Designing a minibinder against an antibiotic biosynthesis monooxygenase

Our target is an antibiotic biosynthesis monooxygenase from Chloroflexota.

The target sequence is: MVHVIVRHTVDDFARWKPYFDSDAGTRQAAGSQGGMLLRGAGNPNEVVIFFRWDSLENVQEFIHAPALAEVMQQAGVMGMPDFTFLEKVEEFTA

The starting binder is: SKRERRRAAIEFSERNERDFKDRIEALRAAIARQEAAGKKPDEDSPAFKKLLEELRNSEDGLAHVRKNIAYLKSQ

Folding the sequences together gives this model.
Amino acid sequence: MVHVIVRHTVDDFARWKPYFDSDAGTRQAAGSQGGMLLRGAGNPNEVVIFFRWDSLENVQEFIHAPALAEVMQQAGVMGMPDFTFLEKVEEFTA
Amino acid sequence: SKRERRRAAIEFSERNERDFKDRIEALRAAIARQEAAGKKPDEDSPAFKKLLEELRNSEDGLAHVRKNIAYLKSQ
Repeated sequence: MVHVIVRHTVDDFARWKPYFDSDAGTRQAAGSQGGMLLRGAGNPNEVVIFFRWDSLENVQEFIHAPALAEVMQQAGVMGMPDFTFLEKVEEFTA
Repeated sequence: SKRERRRAAIEFSERNERDFKDRIEALRAAIARQEAAGKKPDEDSPAFKKLLEELRNSEDGLAHVRKNIAYLKSQ
């Protein structure tokens, strides 16, 4: 299990969100385990996604696929997304 | 399994497709009410203009999810 933070800016969140939704099945088939979609409280076009993926190999294959680059361009993603690959140390409730 | 994941992904995507279709139907009904009220999609009718933008965005989502479904089923 790998945790990934994805951060990027979009030109219009309402334009981008349908593309994110439409890729849900494709992400699941590729190894995504879900996550949390966040956006800037002071800038709704700043997008942050916490993802869980079944393996580093699968998430790297997904993010480097040419098809994803085309979708990001169509969806209005500005510049290059920032990817941070993480290992969970613990979960806490307080 | 890989086959179970693909099947689940298709089901997820088909649910998404239905959600897009329902949203588009609702948006078209709302747009028809704006047109019946004599409004035009310009800066003097910002709500009408927003409905058209939401429709275009939803139609883009529908087209994309349909492409994904076709791909998943071809595997």

Every structure and outcome here is a computed prediction, and none has been tested in the laboratory.

We begin with F20->Y in the binder's first helix, where F20 rests against target P18. Of the two, the starting design and the variant, the better predicted binder is the starting design, so we keep it. The tyrosine trades that packing for a hydrogen bond to the backbone of P18, perhaps a poor exchange for a nonpolar fit against proline.

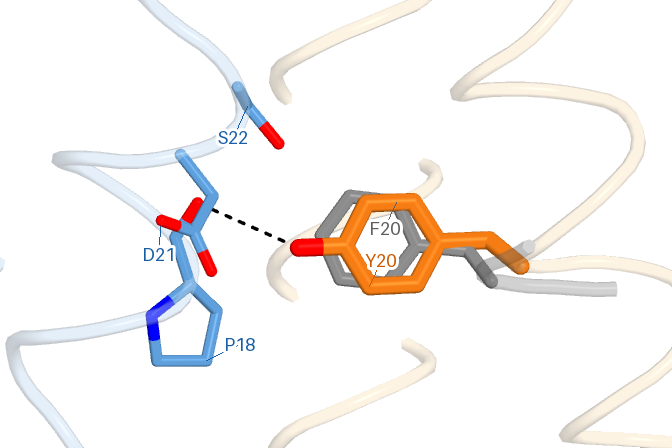
Here is F20->Y near target P18, D21 and S22, with the old side chain gray, the new one orange and the target's residues blue. These views use one predicted model apiece and draw its polar contacts as dashes; a bond that most other predictions lack is treated as absent in the text.

Next comes F12->V + S13->T in the same helix. F12 lies against target A24, while S13 just grazes target G25. For this variant, the predicted strength of binding shrinks, and we set it aside. V12 sits on G25 instead of A24, T13 only brushes the target, and binder R5 picks up target A29. Two beta-branched residues side by side may strain the helix, though we cannot separate their effects.

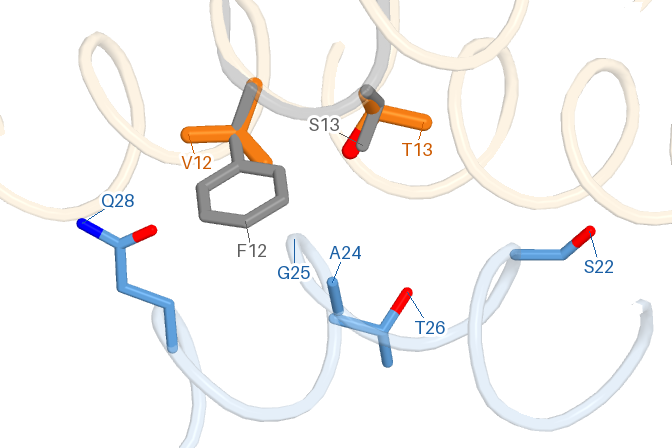
F12->V + S13->T is shown with target S22, A24, G25, T26 and Q28.

Now take N16->Q + P46->E. In the first helix, N16 hydrogen-bonds to the backbone of target D21; in the second, P46 has no lasting contact with the target. Following these changes, the complex shows impaired binding in the model, and neither is kept. Q16 makes the same hydrogen bond and E46 stays clear of the target, so the contacts do not explain the loss.

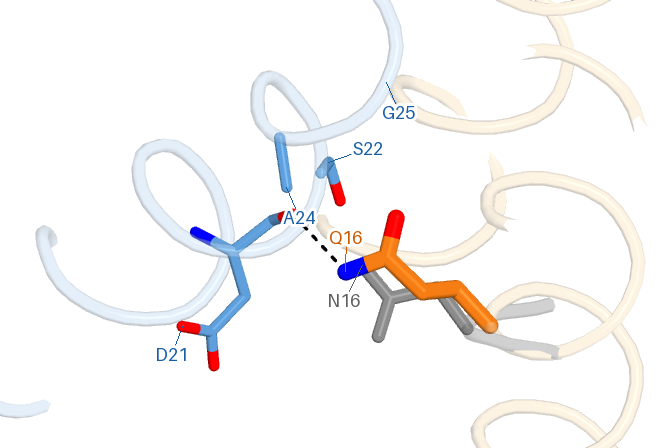
This view shows N16->Q beside target D21, S22, A24 and G25.

In the second helix we try V65->R, replacing a valine that nestles against target S22. What this produces is much weaker predicted binding, so valine stays. The model cannot place the variant reliably. A long, charged side chain probably finds no room where the compact valine fits.

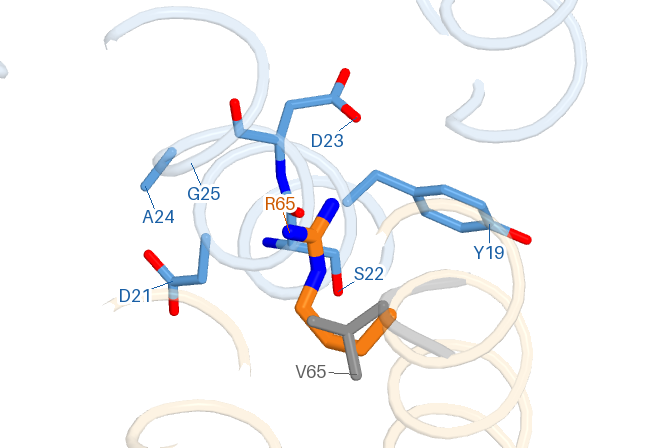
V65->R is laid onto the earlier design's pose, near target Y19, S22 and D23.

Near the start of the first helix, R5->F replaces an arginine that forms a salt bridge with target D54. Between the starting design and this variant, the prediction favors the starting design by a wide margin. No dependable arrangement of the complex emerges. Phenylalanine cannot pair with a carboxylate, which suggests that the charge helps anchor this end of the helix.

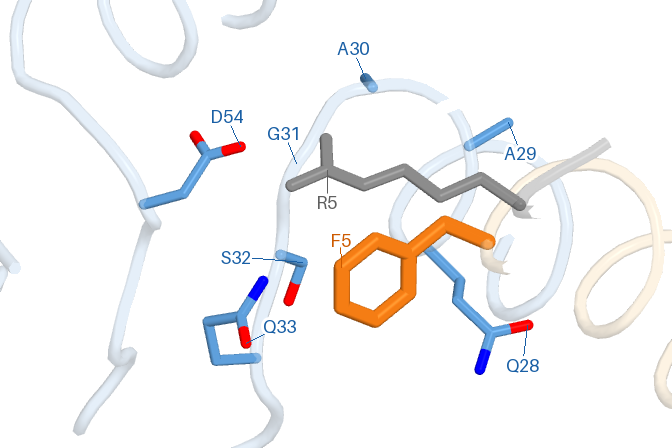
R5->F is laid onto the earlier design's pose, near target Q28, A29, G31 and D54.

The next design is D42->S + N57->E. D42 is in the binder's loop, without a regular partner on the target. N57, in the second helix, hydrogen-bonds to the backbone of target A14 and leans on target R15. The predicted strength of binding falls sharply, and we drop the pair. The binding geometry becomes uncertain. Position 57 is the likelier cause, since glutamate is longer and lacks the amide's hydrogen-bond donor, but the loop change may contribute.

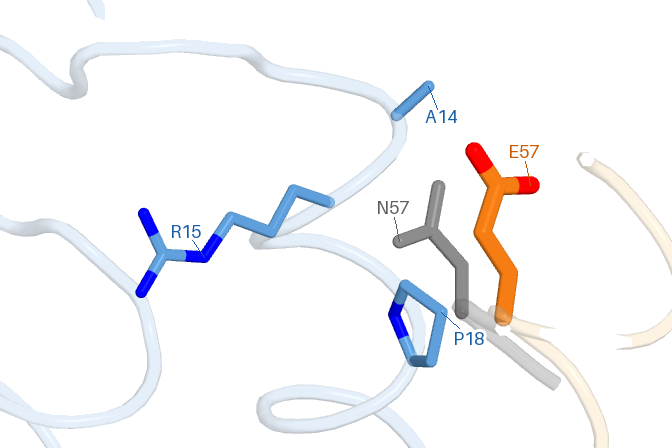
N57->E appears with target A14, R15 and P18.

With F12->Q + F20->M, we replace the rings that cover target A24 and P18, respectively. Following these changes, the modelled complex shows greatly impaired binding, and we stay with the starting design. There is no trustworthy structure to inspect. Two rigid side chains have become flexible at once, and this design alone cannot tell us which matters.

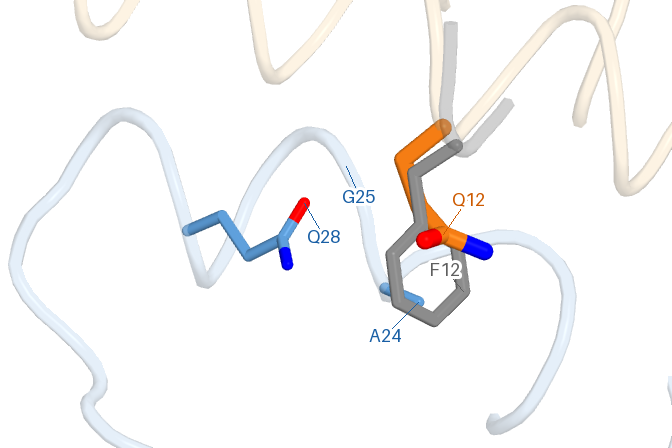
F12->Q is drawn beside target A24, G25 and Q28.

Now consider N16->Q by itself, at the asparagine bonded to the backbone of target D21. What it produces is weaker predicted binding, so it is not kept. The hydrogen bond again survives. Glutamine is thus unfavorable even without P46->E, possibly because a longer chain gives up more freedom to make the same bond.

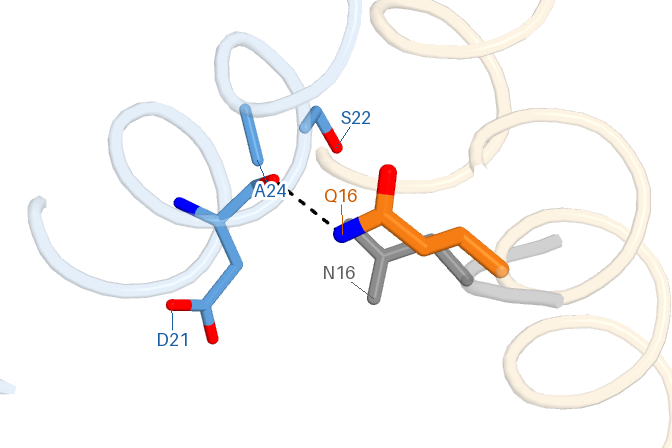
N16->Q is shown against target D21, S22 and A24.

A8->F + G61->L alters both helices. A8 skims target Q28, and the backbone of G61 hydrogen-bonds to target S22. Of the two, the starting design and this variant, the far better predicted binder is the starting design. F8 does settle on Q28, and L61 on target P18 and Y19. But the G61 hydrogen bond goes, as do the binder's links from R5 to target D54, A9 to target A29 and N16 to target D21. The added bulk probably pushes the binder out of its seat.

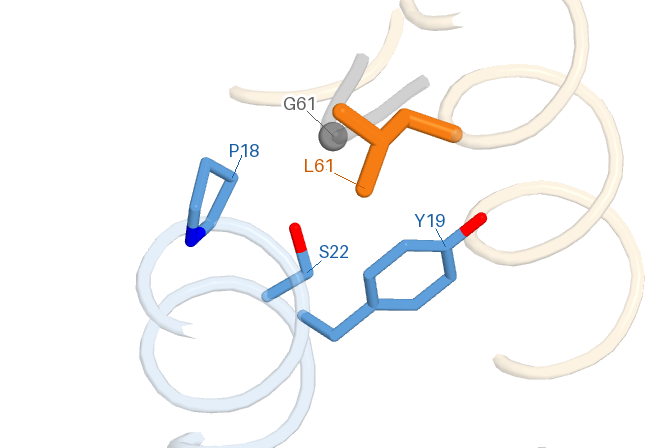
G61->L is seen with target P18, Y19 and S22.

Next is F12->Q + R15->K in the first helix. F12 covers target A24, and the binder's R15 makes no consistent contact. For this variant, the predicted strength of binding grows, and it becomes the best design so far. Q12 stretches along target A24, G25 and Q28, while K15 remains unengaged. Binder F20 gains target S22, although N16 loses its bond to target D21. Glutamine may suit this shallow, partly polar surface, but we cannot credit it alone. The result also casts suspicion on F20->M in the earlier pairing.

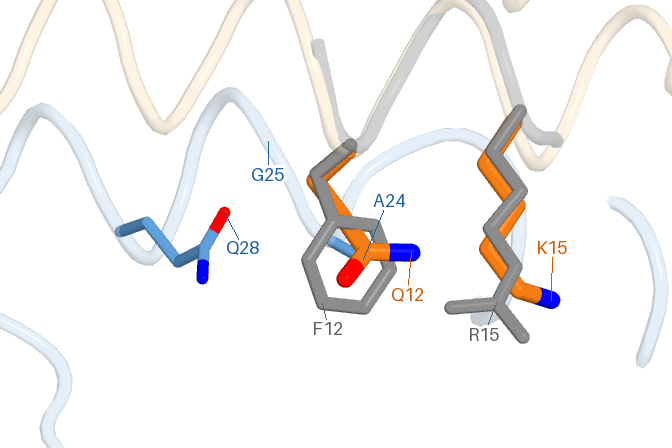
F12->Q + R15->K is shown with target A24, G25 and Q28.

On that new background we try F20->N + N57->Y. F20 now contacts target P18 and S22, and N57 engages target A14 and R15. Following the changes, the complex shows severely impaired binding in the prediction, and both are discarded. Y57 hydrogen-bonds to target D12 and lies against D12, A14 and R15, but the bond to the A14 backbone is gone. N20 hardly reaches S22, and binder Q12 leaves target Q28. The new contacts apparently cannot make up for the old ones.

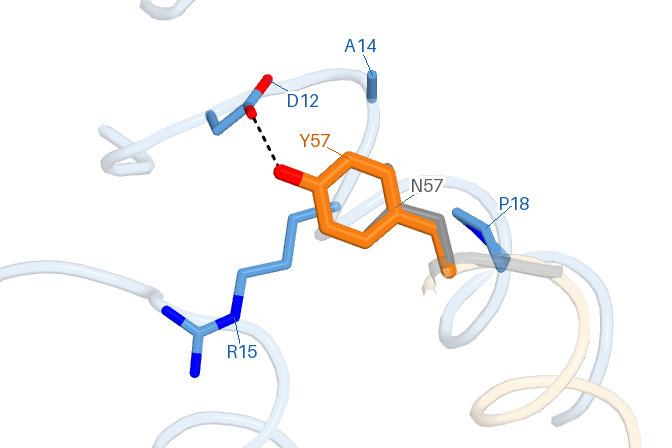
N57->Y is drawn among target D12, A14, R15 and P18.

Then comes F20->A + E53->A. F20 is the ring on target P18 and S22, and E53, in the second helix, sits near the similarly charged target D12. What the pair produces is far weaker predicted binding, so we keep neither. Both alanines are out of steady reach of the target. Binder R5 and N16 gain hydrogen bonds to the backbones of target A29 and D21, respectively, but R5 loses target D54 and Q12 loses target Q28. Relieving a repulsion ought to help, so the missing ring is the likelier problem.

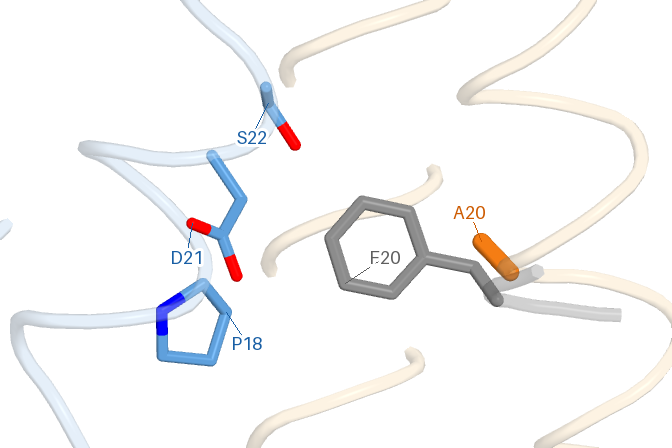
F20->A appears beside target P18, D21 and S22.

We turn to A9->L + L72->M. In the first helix, A9 fits against target G25 and A29; near the binder's far end, L72 lightly touches A29. Of the two, the best design so far and this variant, the variant is predicted to bind much less well, and we drop it. The model finds no convincing placement. Leucine may be too large for so close an approach, though methionine's part is unresolved.

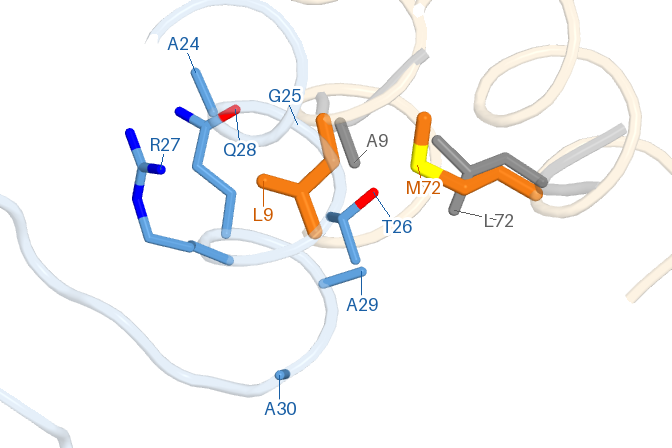
A9->L + L72->M is laid onto the earlier design's pose, near target G25, Q28 and A29.

Now N57->V alone replaces the asparagine that meets the backbone of target A14 and the side of target R15. The predicted strength of binding shrinks greatly, and asparagine stays. The binder's position is no longer well defined. Valine cannot make a side-chain hydrogen bond, and, taken with the glutamate and tyrosine designs, this suggests that the site needs a short polar amide.

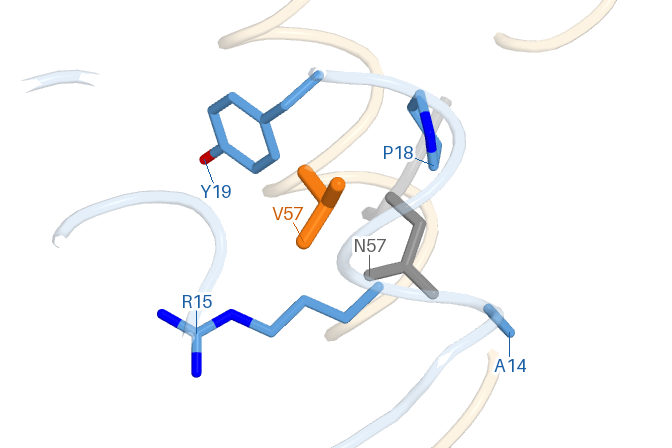
N57->V is shown with target A14, R15, P18 and Y19.

Back in the first helix, we make N16->D + F20->W. N16 by now only brushes target D21 and A24, while F20 rests on target P18 and S22. Following these changes, the modelled complex shows improved binding, and we carry both forward. W20 keeps the packing on P18 and adds a hydrogen bond to S22. D16 remains marginal, and binder Q12 loses target A24. Tryptophan plausibly supplies a polar bond without sacrificing the nonpolar fit, as tyrosine did, although its effect is not separated from that of D16.

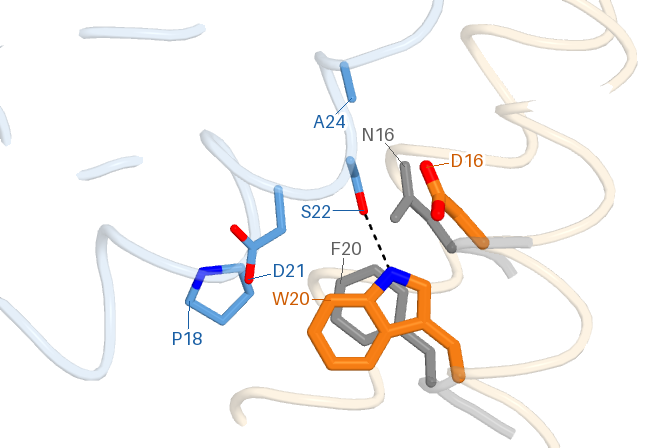
N16->D + F20->W is drawn with target P18, D21, S22 and A24.

Consider A9->G, which removes the methyl group lying against target G25 and A29. What it produces is tighter predicted binding, and we keep it. G9 itself only skims target G25, Q28 and A29, but binder R5 gains a hydrogen bond to the A29 backbone, and Q12 returns to target A24. Glycine usually costs a helix some stability, yet here it may let the neighbors settle closer, which would also fit the leucine result.

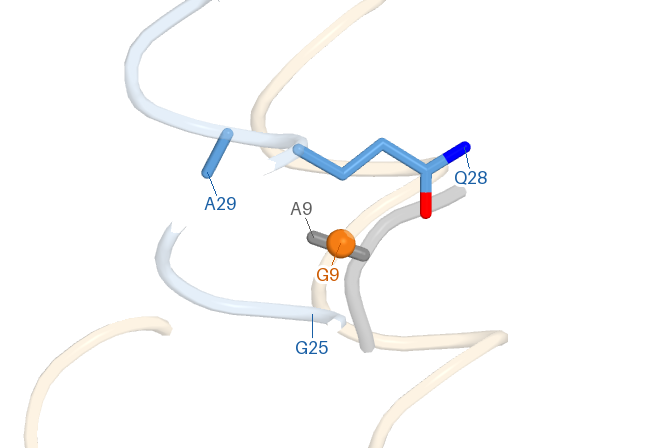
A9->G is seen beside target G25, Q28 and A29.

That gives us the best design overall, carrying A9->G + F12->Q + R15->K + N16->D + F20->W. It is predicted to bind far better than the start, with a confidently modelled interface.

Its sequence is: SKRERRRAGIEQSEKDERDWKDRIEALRAAIARQEAAGKKPDEDSPAFKKLLEELRNSEDGLAHVRKNIAYLKSQ

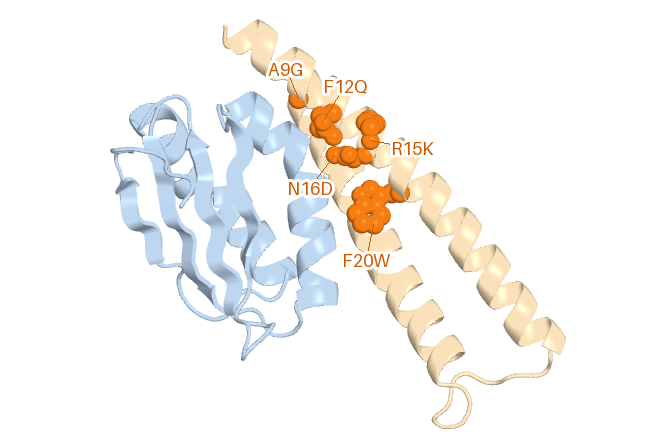
The whole final complex shows the target in pale blue and the binder in pale orange, with side chains that differ from the start as orange spheres.

So what does this target want? Along the binder's first helix, the predictions favor arginine at 5 to pair with target D54, and the smallest possible residue at 9, opposite target G25 and A29. At 20 they favor a large ring that stays packed on target P18, with tryptophan also bonding to target S22. Glutamine at 12 lies well along target A24 and G25, although, like K15, D16 and W20, it succeeds only as part of a pair.

Along the second helix, they favor keeping asparagine at 57 for the backbone of target A14, and glycine at 61 and compact valine at 65 against target S22. Binder D60, H64 and N68, never varied here, complete that face: D60 and H64 rest on target Y19, and H64 and N68 hydrogen-bond to target D23.

The predictions argue against bulk at 9, 61 and 65, against losing the charge at 5 or the amide at 57, against glutamine at 16, and against tyrosine or a nonaromatic residue at 20, with some of those lessons resting on paired changes. Above all, they favor a close fit that preserves the existing anchors over larger side chains that gain contacts at their expense.